The target is a DUF6883 domain-containing protein from Pseudomonadota.

Target sequence: MLDPAHPKNQTKANWFDQALGFNQSNWQNLASQLYFDPATAVATKSTQYGQTYEQVIPIAGVNGKTINTTFVFLQDNTGTVRLVTGIPAKK

Starting nanobody, numbered sequentially along the chain: EVQLVESGGGLVQPGGSLTLSCAASGFTSSDNSMAWYRQAPGKKRELVAFILDFGGTRYMDSVKGRFTISRDNAKNSVYLQMNSLRAEDTAVYYCAAWDVRRQEESWGQGTLVTVSS

In silico complex, binder last:
């Protein structure tokens, strides 16, 4: 019996596969959609490593679905922005 | 405390291959992105490749098709397979990790890759 205080979480990889159809054979499709857009990104925390941002991107899945998915970016102290992680949608 | 240790650097001829390894310890979860950066003398550090905990990867254009980043979660390790090496790939390569829960970035000490005939 699953304990509600310790829910089974799908791995992020499993979520991207089940929700949007992404797997290792087509990760390039997902990667091509992951661009930092300063007009829509929301600054979240200033850290000693730089500024973090969250950006909601409408990701088009290979299964024909589009799901607004949140991605975290870090702009480091040299100004370089990199993707840090994705946050699976709650639905 | 996350600690990252790179290895696998060395001298290689143009067209050769190297595999860099980054062994991580101290992660509190699998919610970490990991990346390889490089810095050549007199140049800004640049992002080479990254891999998300769910396996999503991205590469800088100049290494796409030649370099492959991969991750072994059982060993807490990330790798950079470098093929078709060129002189411009000469740099100190750094492993980096972002701990999502702590919102902290950790860096390894770097490993030197020299591509020279």
């Amino acid at each position: 019996m699953l304990d509600p205080a310790h829910p089974k979480n799908q791995t992020k990889a499993n979520w991207f596969d089940q929700a949007l159809g992404f797997n290792q054979s087509n990760w390039q499709n997902l990667a091509s959609q992951l661009y930092f857009d300063p007009a829509t990104a929301v600054a979240t925390k200033s850290t000693q490593y730089g500024q973090t941002y969250e950006q909601v991107i409408p990701i088009a899945g290979v299964n024909g679905k589009t799901i607004n998915t949140t991605f975290v970016f870090l702009q480091d102290n040299t100004g370089t922005v990199r993707l840090v992680t994705g946050i699976p949608a709650k639905k | 405390e996350v600690q990252l240790v790179e290895s696998g650097g060395g001298l290689v001829q143009p067209g050769g291959s190297l595999t860099l390894s980054c062994a991580a310890s101290g992660f509190t979860s699998s919610d970490n992105s990991m990346a390889w950066y490089r810095q050549a003398p007199g140049k800004k550090r640049e992002l080479v490749a990254f891999i998300l905990d769910f396996g999503g990867t991205r590469y800088m254009d100049s290494v796409k098709g030649r370099f492959t980043i991969s991750r072994d979660n059982a060993k807490n390790s990330v790798y950079l397979q470098m093929n078709s090496l060129r002189a411009e790939d000469t740099a100190v390569y750094y492993c980096a990790a972002w701990d999502v829960r702590r919102q902290e970035e950790s860096w390894g000490q770097g490993t030197l890759v020299t591509v020279s005939s």

The structures here are computed rather than measured, so every effect on binding is a prediction.

## Trial 1: F54P

F54P, in the binder's CDR2, is predicted to weaken binding. Proline removes an aromatic ring and constrains the backbone, but neither version docks convincingly, so no contact explains the loss. The starting sequence remains the working design.

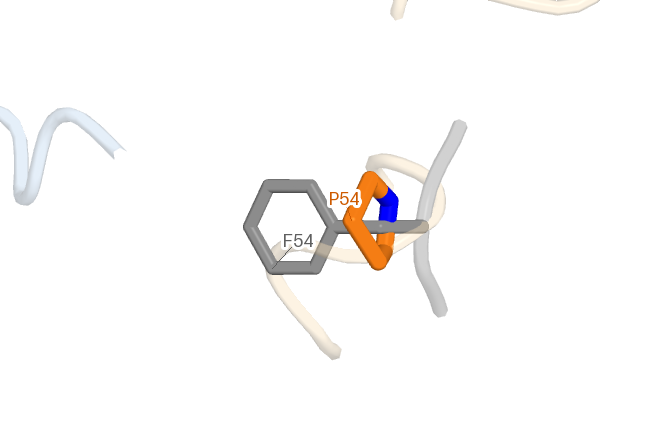
F54P, with the old binder overlaid on the new pose, the old side chain gray and the new orange; target residues, otherwise blue, are too distant to appear. Each close-up shows one of several predicted models, with close polar atoms joined by dashes; the text counts only contacts that most of the models share.

## Trial 2: L52G

With L52G, also in CDR2, the modelled interaction gets weaker. Glycine gives up a hydrophobic side chain and may loosen the loop, though the binder's placement is too uncertain to tell which matters.

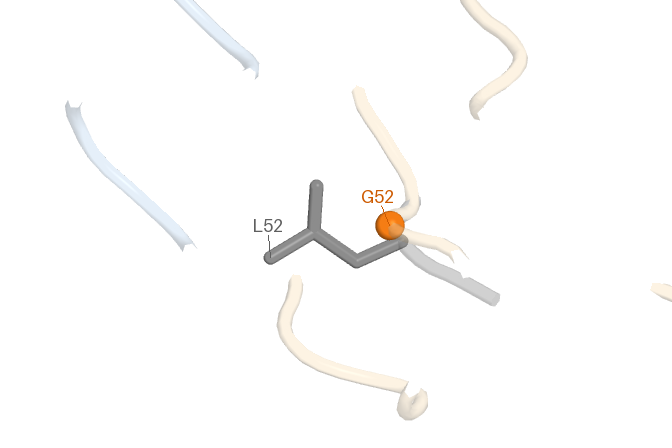
L52G, with the old binder overlaid on the new pose and no target residue nearby.

## Trial 3: E104W

E104W, in CDR3, is predicted to destabilize the complex. Trading a carboxylate for a large indole adds surface to bury, yet no reliable binding arrangement emerges.

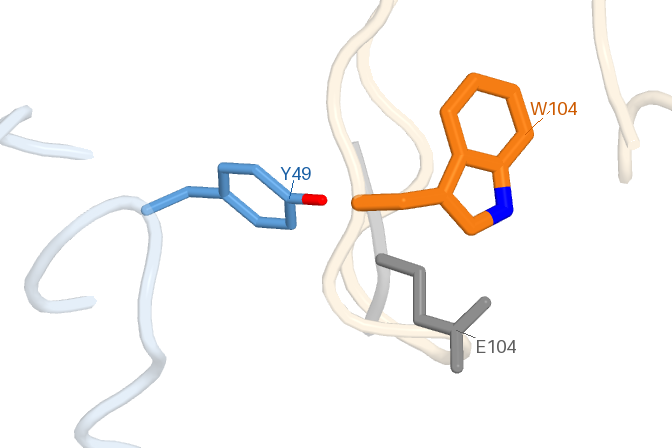
E104W, shown with target Tyr49.

## Trial 4: F54V

The F54V variant is expected to be a weaker binder. Its docking is unresolved, but losses with both valine and proline suggest that the binder's Phe54 ring is useful.

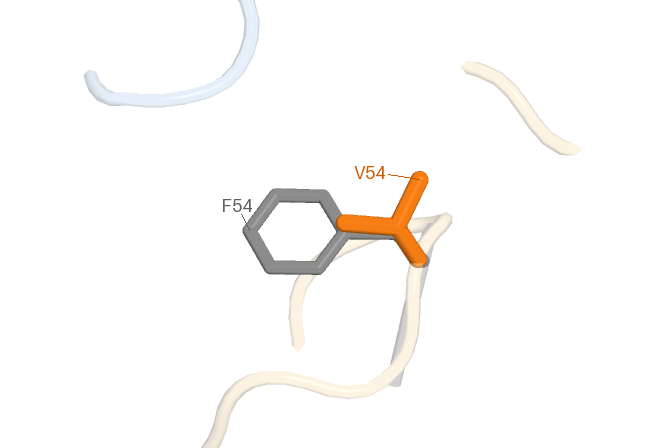
F54V, with the old binder overlaid on the new pose and no target residue in range.

## Trial 5: E105Y

E105Y, in CDR3, weakens the modelled interaction. A neutral aromatic replaces an acid, and there are no dependable contacts to show why this hurts.

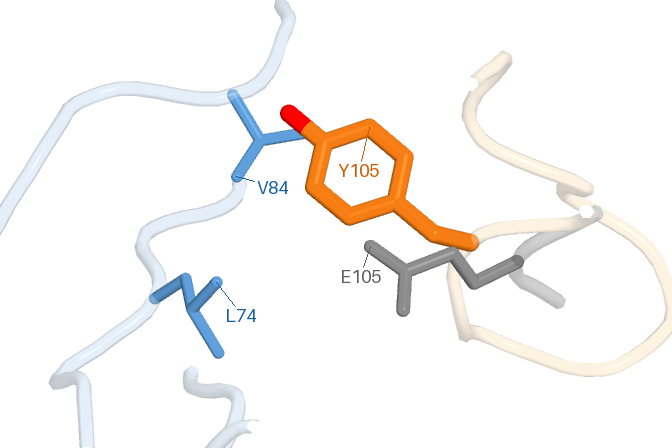
E105Y with target Leu74 and Val84, the old binder overlaid on the new pose.

## Trial 6: S33D

With S33D, in CDR1, the nanobody is predicted to bind more weakly. A charge costs more to bury than a hydroxyl, but that explanation is speculative while the binder's position is unsettled.

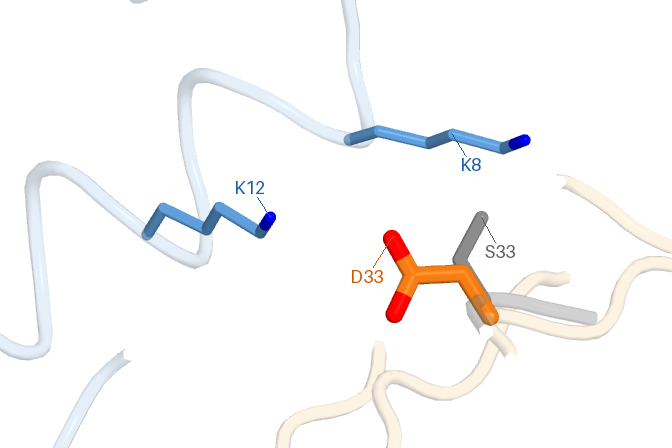
S33D with target Lys8 and Lys12, the old binder overlaid on the new pose.

## Trial 7: S33N

S33N is predicted to destabilize the complex too. Asparagine is neutral, so charge alone is unlikely to explain both losses here. The interface remains undefined.

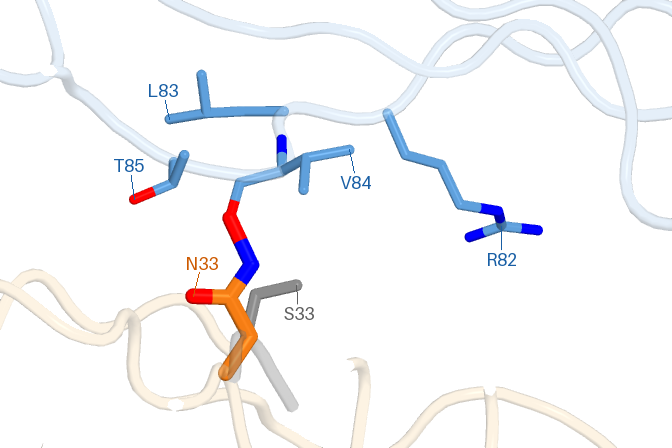
S33N, shown with target Arg82, Leu83, Val84 and Thr85.

## Trial 8: E105S

E105S is expected to give a weaker binder. Small and large neutral replacements both lose, hinting that the charge of binder Glu105 matters, although no partner can yet be assigned.

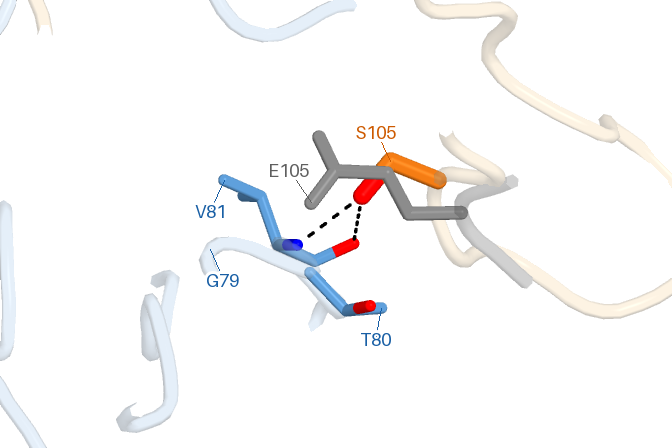
E105S with target Gly79, Thr80 and Val81, the old binder overlaid on the new pose.

## Trial 9: Q103Y

Q103Y, in CDR3, leaves predicted binding about the same. Exchanging an amide for a phenol does not settle the docking, and the working design is still the starting sequence.

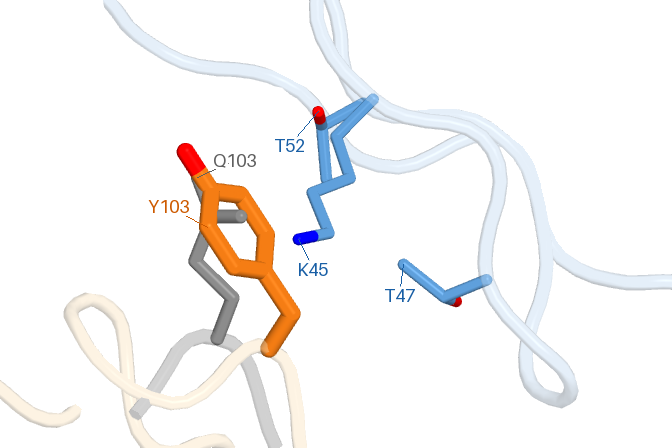
Q103Y, shown with target Lys45, Thr47 and Thr52.

## Trial 10: G56F

With G56F, in CDR2, the nanobody is predicted to bind far more tightly. A defined interface now appears. Where glycine offered no side chain, the phenyl ring lies against target Trp27, Leu30 and Ala31 on a helix, Leu34 in a loop and Leu83 on a strand. Covering this hydrophobic patch probably anchors the binder in one orientation. G56F enters the working design.

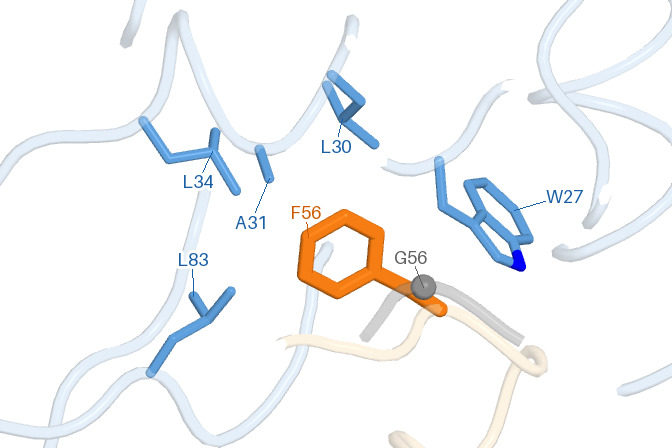
G56F, shown with target Trp27, Leu30, Ala31, Leu34 and Leu83.

## Trial 11: S33M

S33M makes little difference to the modelled interaction. Binder Ser33 hydrogen-bonds to the backbone of target Val84, whereas methionine rests against that residue. The binder shifts, bringing its Phe54 to target Gly86 and its Gln103 to target Thr47, while its Trp98 leaves target Thr52. These exchanges seem to cancel, and serine stays.

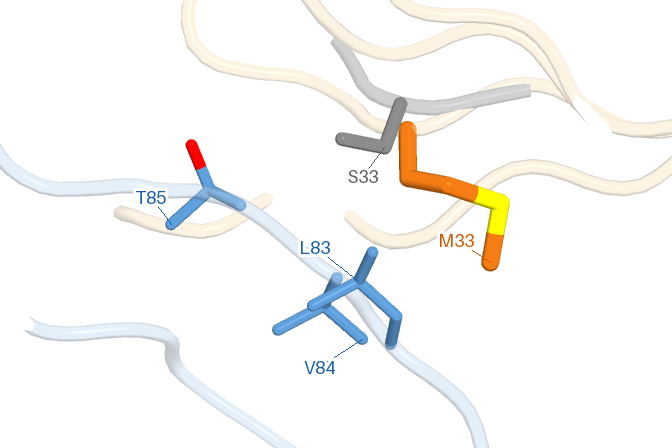
S33M, shown with target Leu83, Val84 and Thr85.

## Trial 12: Q103L

Q103L is predicted to stabilize the complex and is carried forward. Glutamine contacts only target Lys45, while leucine also reaches Thr47, plausibly suiting the lysine's hydrocarbon stem and the threonine's methyl group. Tyrosine's earlier lack of effect may reflect a binder that was not yet anchored.

Elsewhere, binder Phe54 meets target Gly86, and binder Glu105 gains a backbone hydrogen bond to target Tyr49. Binder Tyr37 loses its hydrogen bond to target Arg82, and binder Phe54 and Trp98 part from target Ala13 and Thr52, respectively. The benefit may therefore not be wholly local.

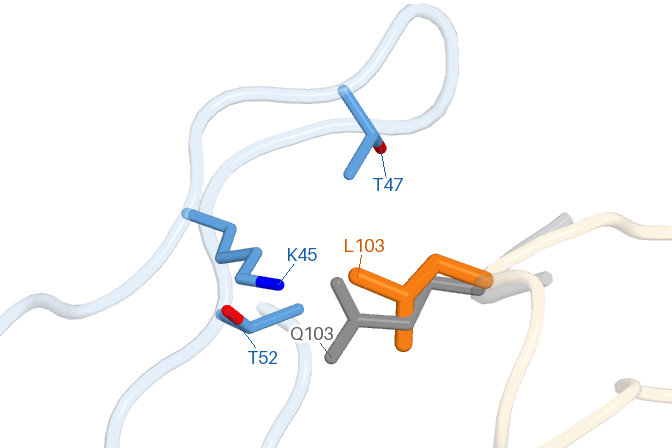
Q103L, shown with target Lys45, Thr47 and Thr52.

## Trial 13: F56V

The modelled interaction gets weaker with F56V. Valine keeps target Trp27, Leu30 and Ala31 but falls short of Leu34 and Leu83. The backbone hydrogen bonds from binder Gly55 to target Trp27 and binder Glu105 to target Tyr49 also disappear.

In return, binder Tyr37 bonds to target Arg82, binder Arg58 bonds to the backbone of target Leu34, and binder Trp98 regains target Thr52. These apparently cannot make up for a partly uncovered patch, so Phe56 stays.

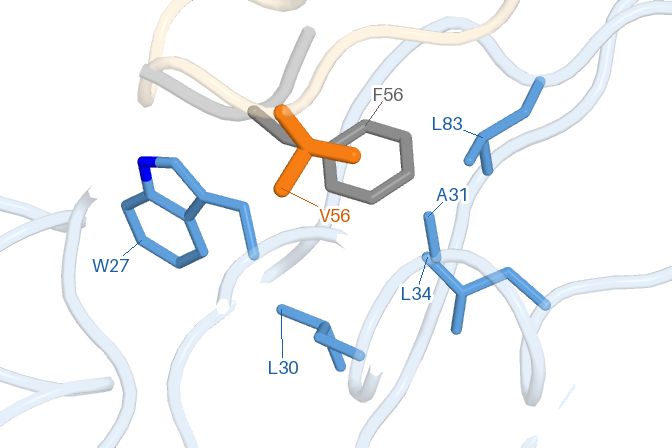
F56V, shown with target Trp27, Leu30, Ala31, Leu34 and Leu83.

## Trial 14: R58D

R58D, in CDR2, is expected to give a stronger binder and joins the working design. Arginine only grazes target Ala31, and aspartate just brushes Gln28 and Ala31, so direct contacts do not explain the gain. Binder Tyr37 recovers its hydrogen bond to target Arg82 as binder Glu105 loses its backbone bond to target Tyr49, but that exchange also accompanied F56V. A shorter or negative side chain may simply suit this rim better.

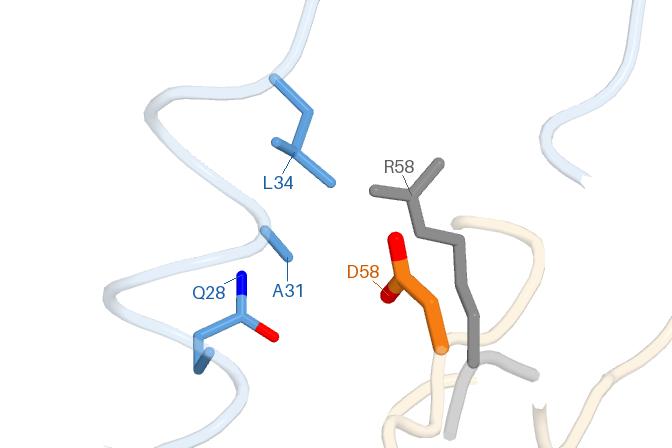
R58D, shown with target Gln28, Ala31 and Leu34.

## Trial 15: F56G

F56G is predicted to destabilize the complex greatly. Glycine holds no consistent contact with the target, and the binder moves. Its Leu52 leaves target Thr85, its Trp98 leaves target Tyr49, and its Gly55 loses the hydrogen bond to target Trp27. Binder Lys44, Phe50 and Trp98 instead meet target Thr78, Arg82 and Val72, respectively. Even with Q103L+R58D present, the arrangement appears to depend on the ring, which is retained.

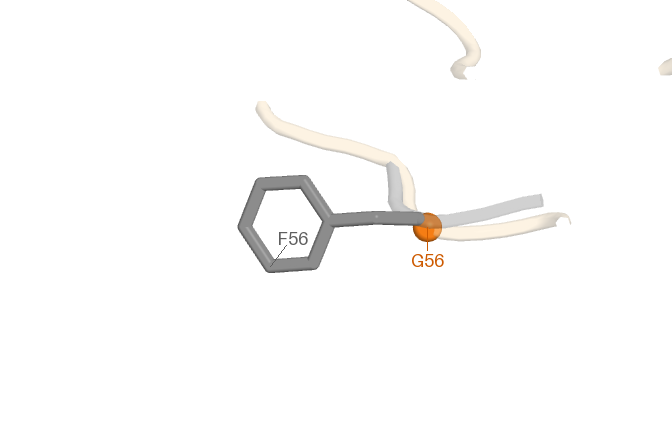
F56G, with the old binder overlaid on the new pose and no target residue close enough to draw.

## Trial 16: F56I

The F56I variant is predicted to bind much more weakly and is dropped. Like valine, isoleucine touches target Trp27, Leu30 and Ala31 but misses Leu34 and Leu83, and binder Gly55 again loses its bond to target Trp27. A new contact between binder Ala35 and target Arg82 does not compensate. Hydrophobicity alone seems insufficient without the ring's reach and flat shape. The contacts do not explain why this loss exceeds valine's, which was computed before R58D.

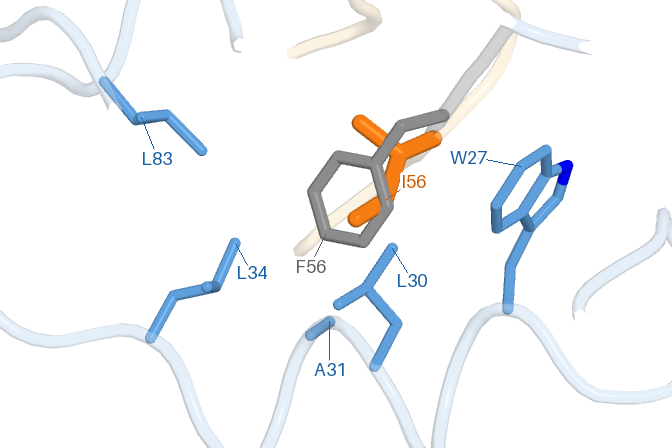
F56I, shown with target Trp27, Leu30, Ala31, Leu34 and Leu83.

## Trial 17: L103F

Predicted binding is essentially unchanged by L103F. Phenylalanine keeps target Lys45 and Thr47 and adds Thr52, suggesting that leucine already covers the useful part of this surface. Leucine stays.

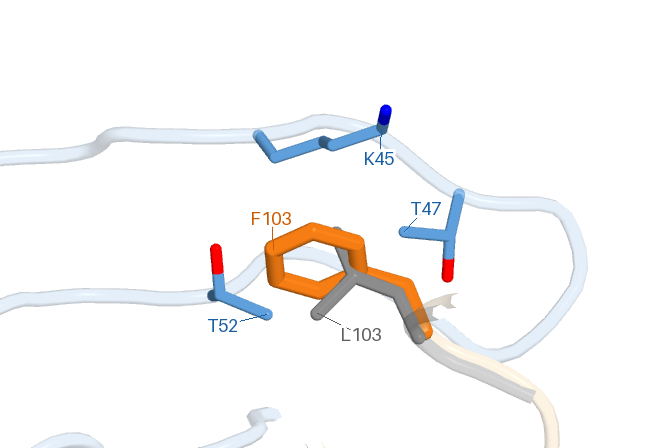
L103F, shown with target Lys45, Thr47 and Thr52.

## The final design

The best design overall carries G56F+R58D+Q103L. It has a confidently modelled interface and is expected to be a far stronger binder than the starting nanobody.

Final sequence: EVQLVESGGGLVQPGGSLTLSCAASGFTSSDNSMAWYRQAPGKKRELVAFILDFGFTDYMDSVKGRFTISRDNAKNSVYLQMNSLRAEDTAVYYCAAWDVRRLEESWGQGTLVTVSS

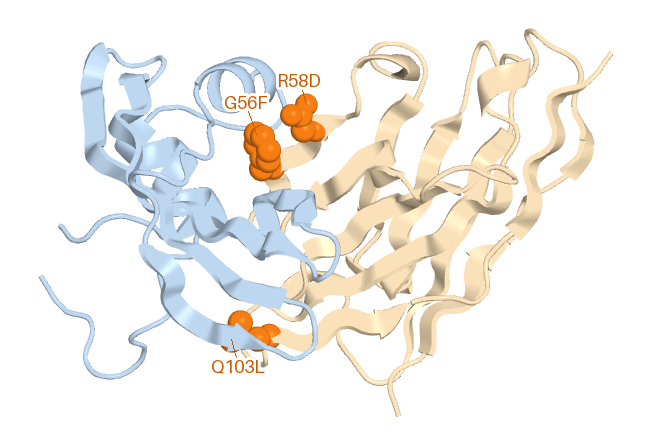
The whole final complex, with the target pale blue, the binder pale orange and the side chains that differ from the start as orange spheres.

## What this target wants

Above all, the predictions favor phenylalanine at binder position 56, spanning the patch from target Trp27, Leu30 and Ala31 to Leu34 and Leu83. The rest of CDR2 extends this footprint. Binder Phe54 lies against target Lys12, Phe16, Trp27, Thr85 and Gly86, while binder Phe50 and Leu52 together cover the target strand from Leu83 to Thr85. Binder Asp53 forms a salt bridge with target Lys12 and a hydrogen bond with Thr85, and the binder's Gly55 backbone bonds to target Trp27.

In CDR3, they favor leucine or phenylalanine at 103, against target Lys45 and Thr47, and glutamate at 105, which forms a salt bridge with target Arg82. Binder Trp98 and Val100 add nonpolar contacts, and framework Tyr37 and Leu47 also engage target Arg82, though these positions were never varied. Elsewhere in the binder, aspartate is preferred to arginine at 58, and serine or methionine suits 33, beside target Val84.

The clearest things to avoid are glycine, valine and isoleucine at 56. Shrinking binder Leu52 or Phe54, neutralizing Glu105, or placing tryptophan at 104 or aspartate or asparagine at 33 is also predicted to weaken binding, although those comparisons lacked a defined interface and deserve more caution.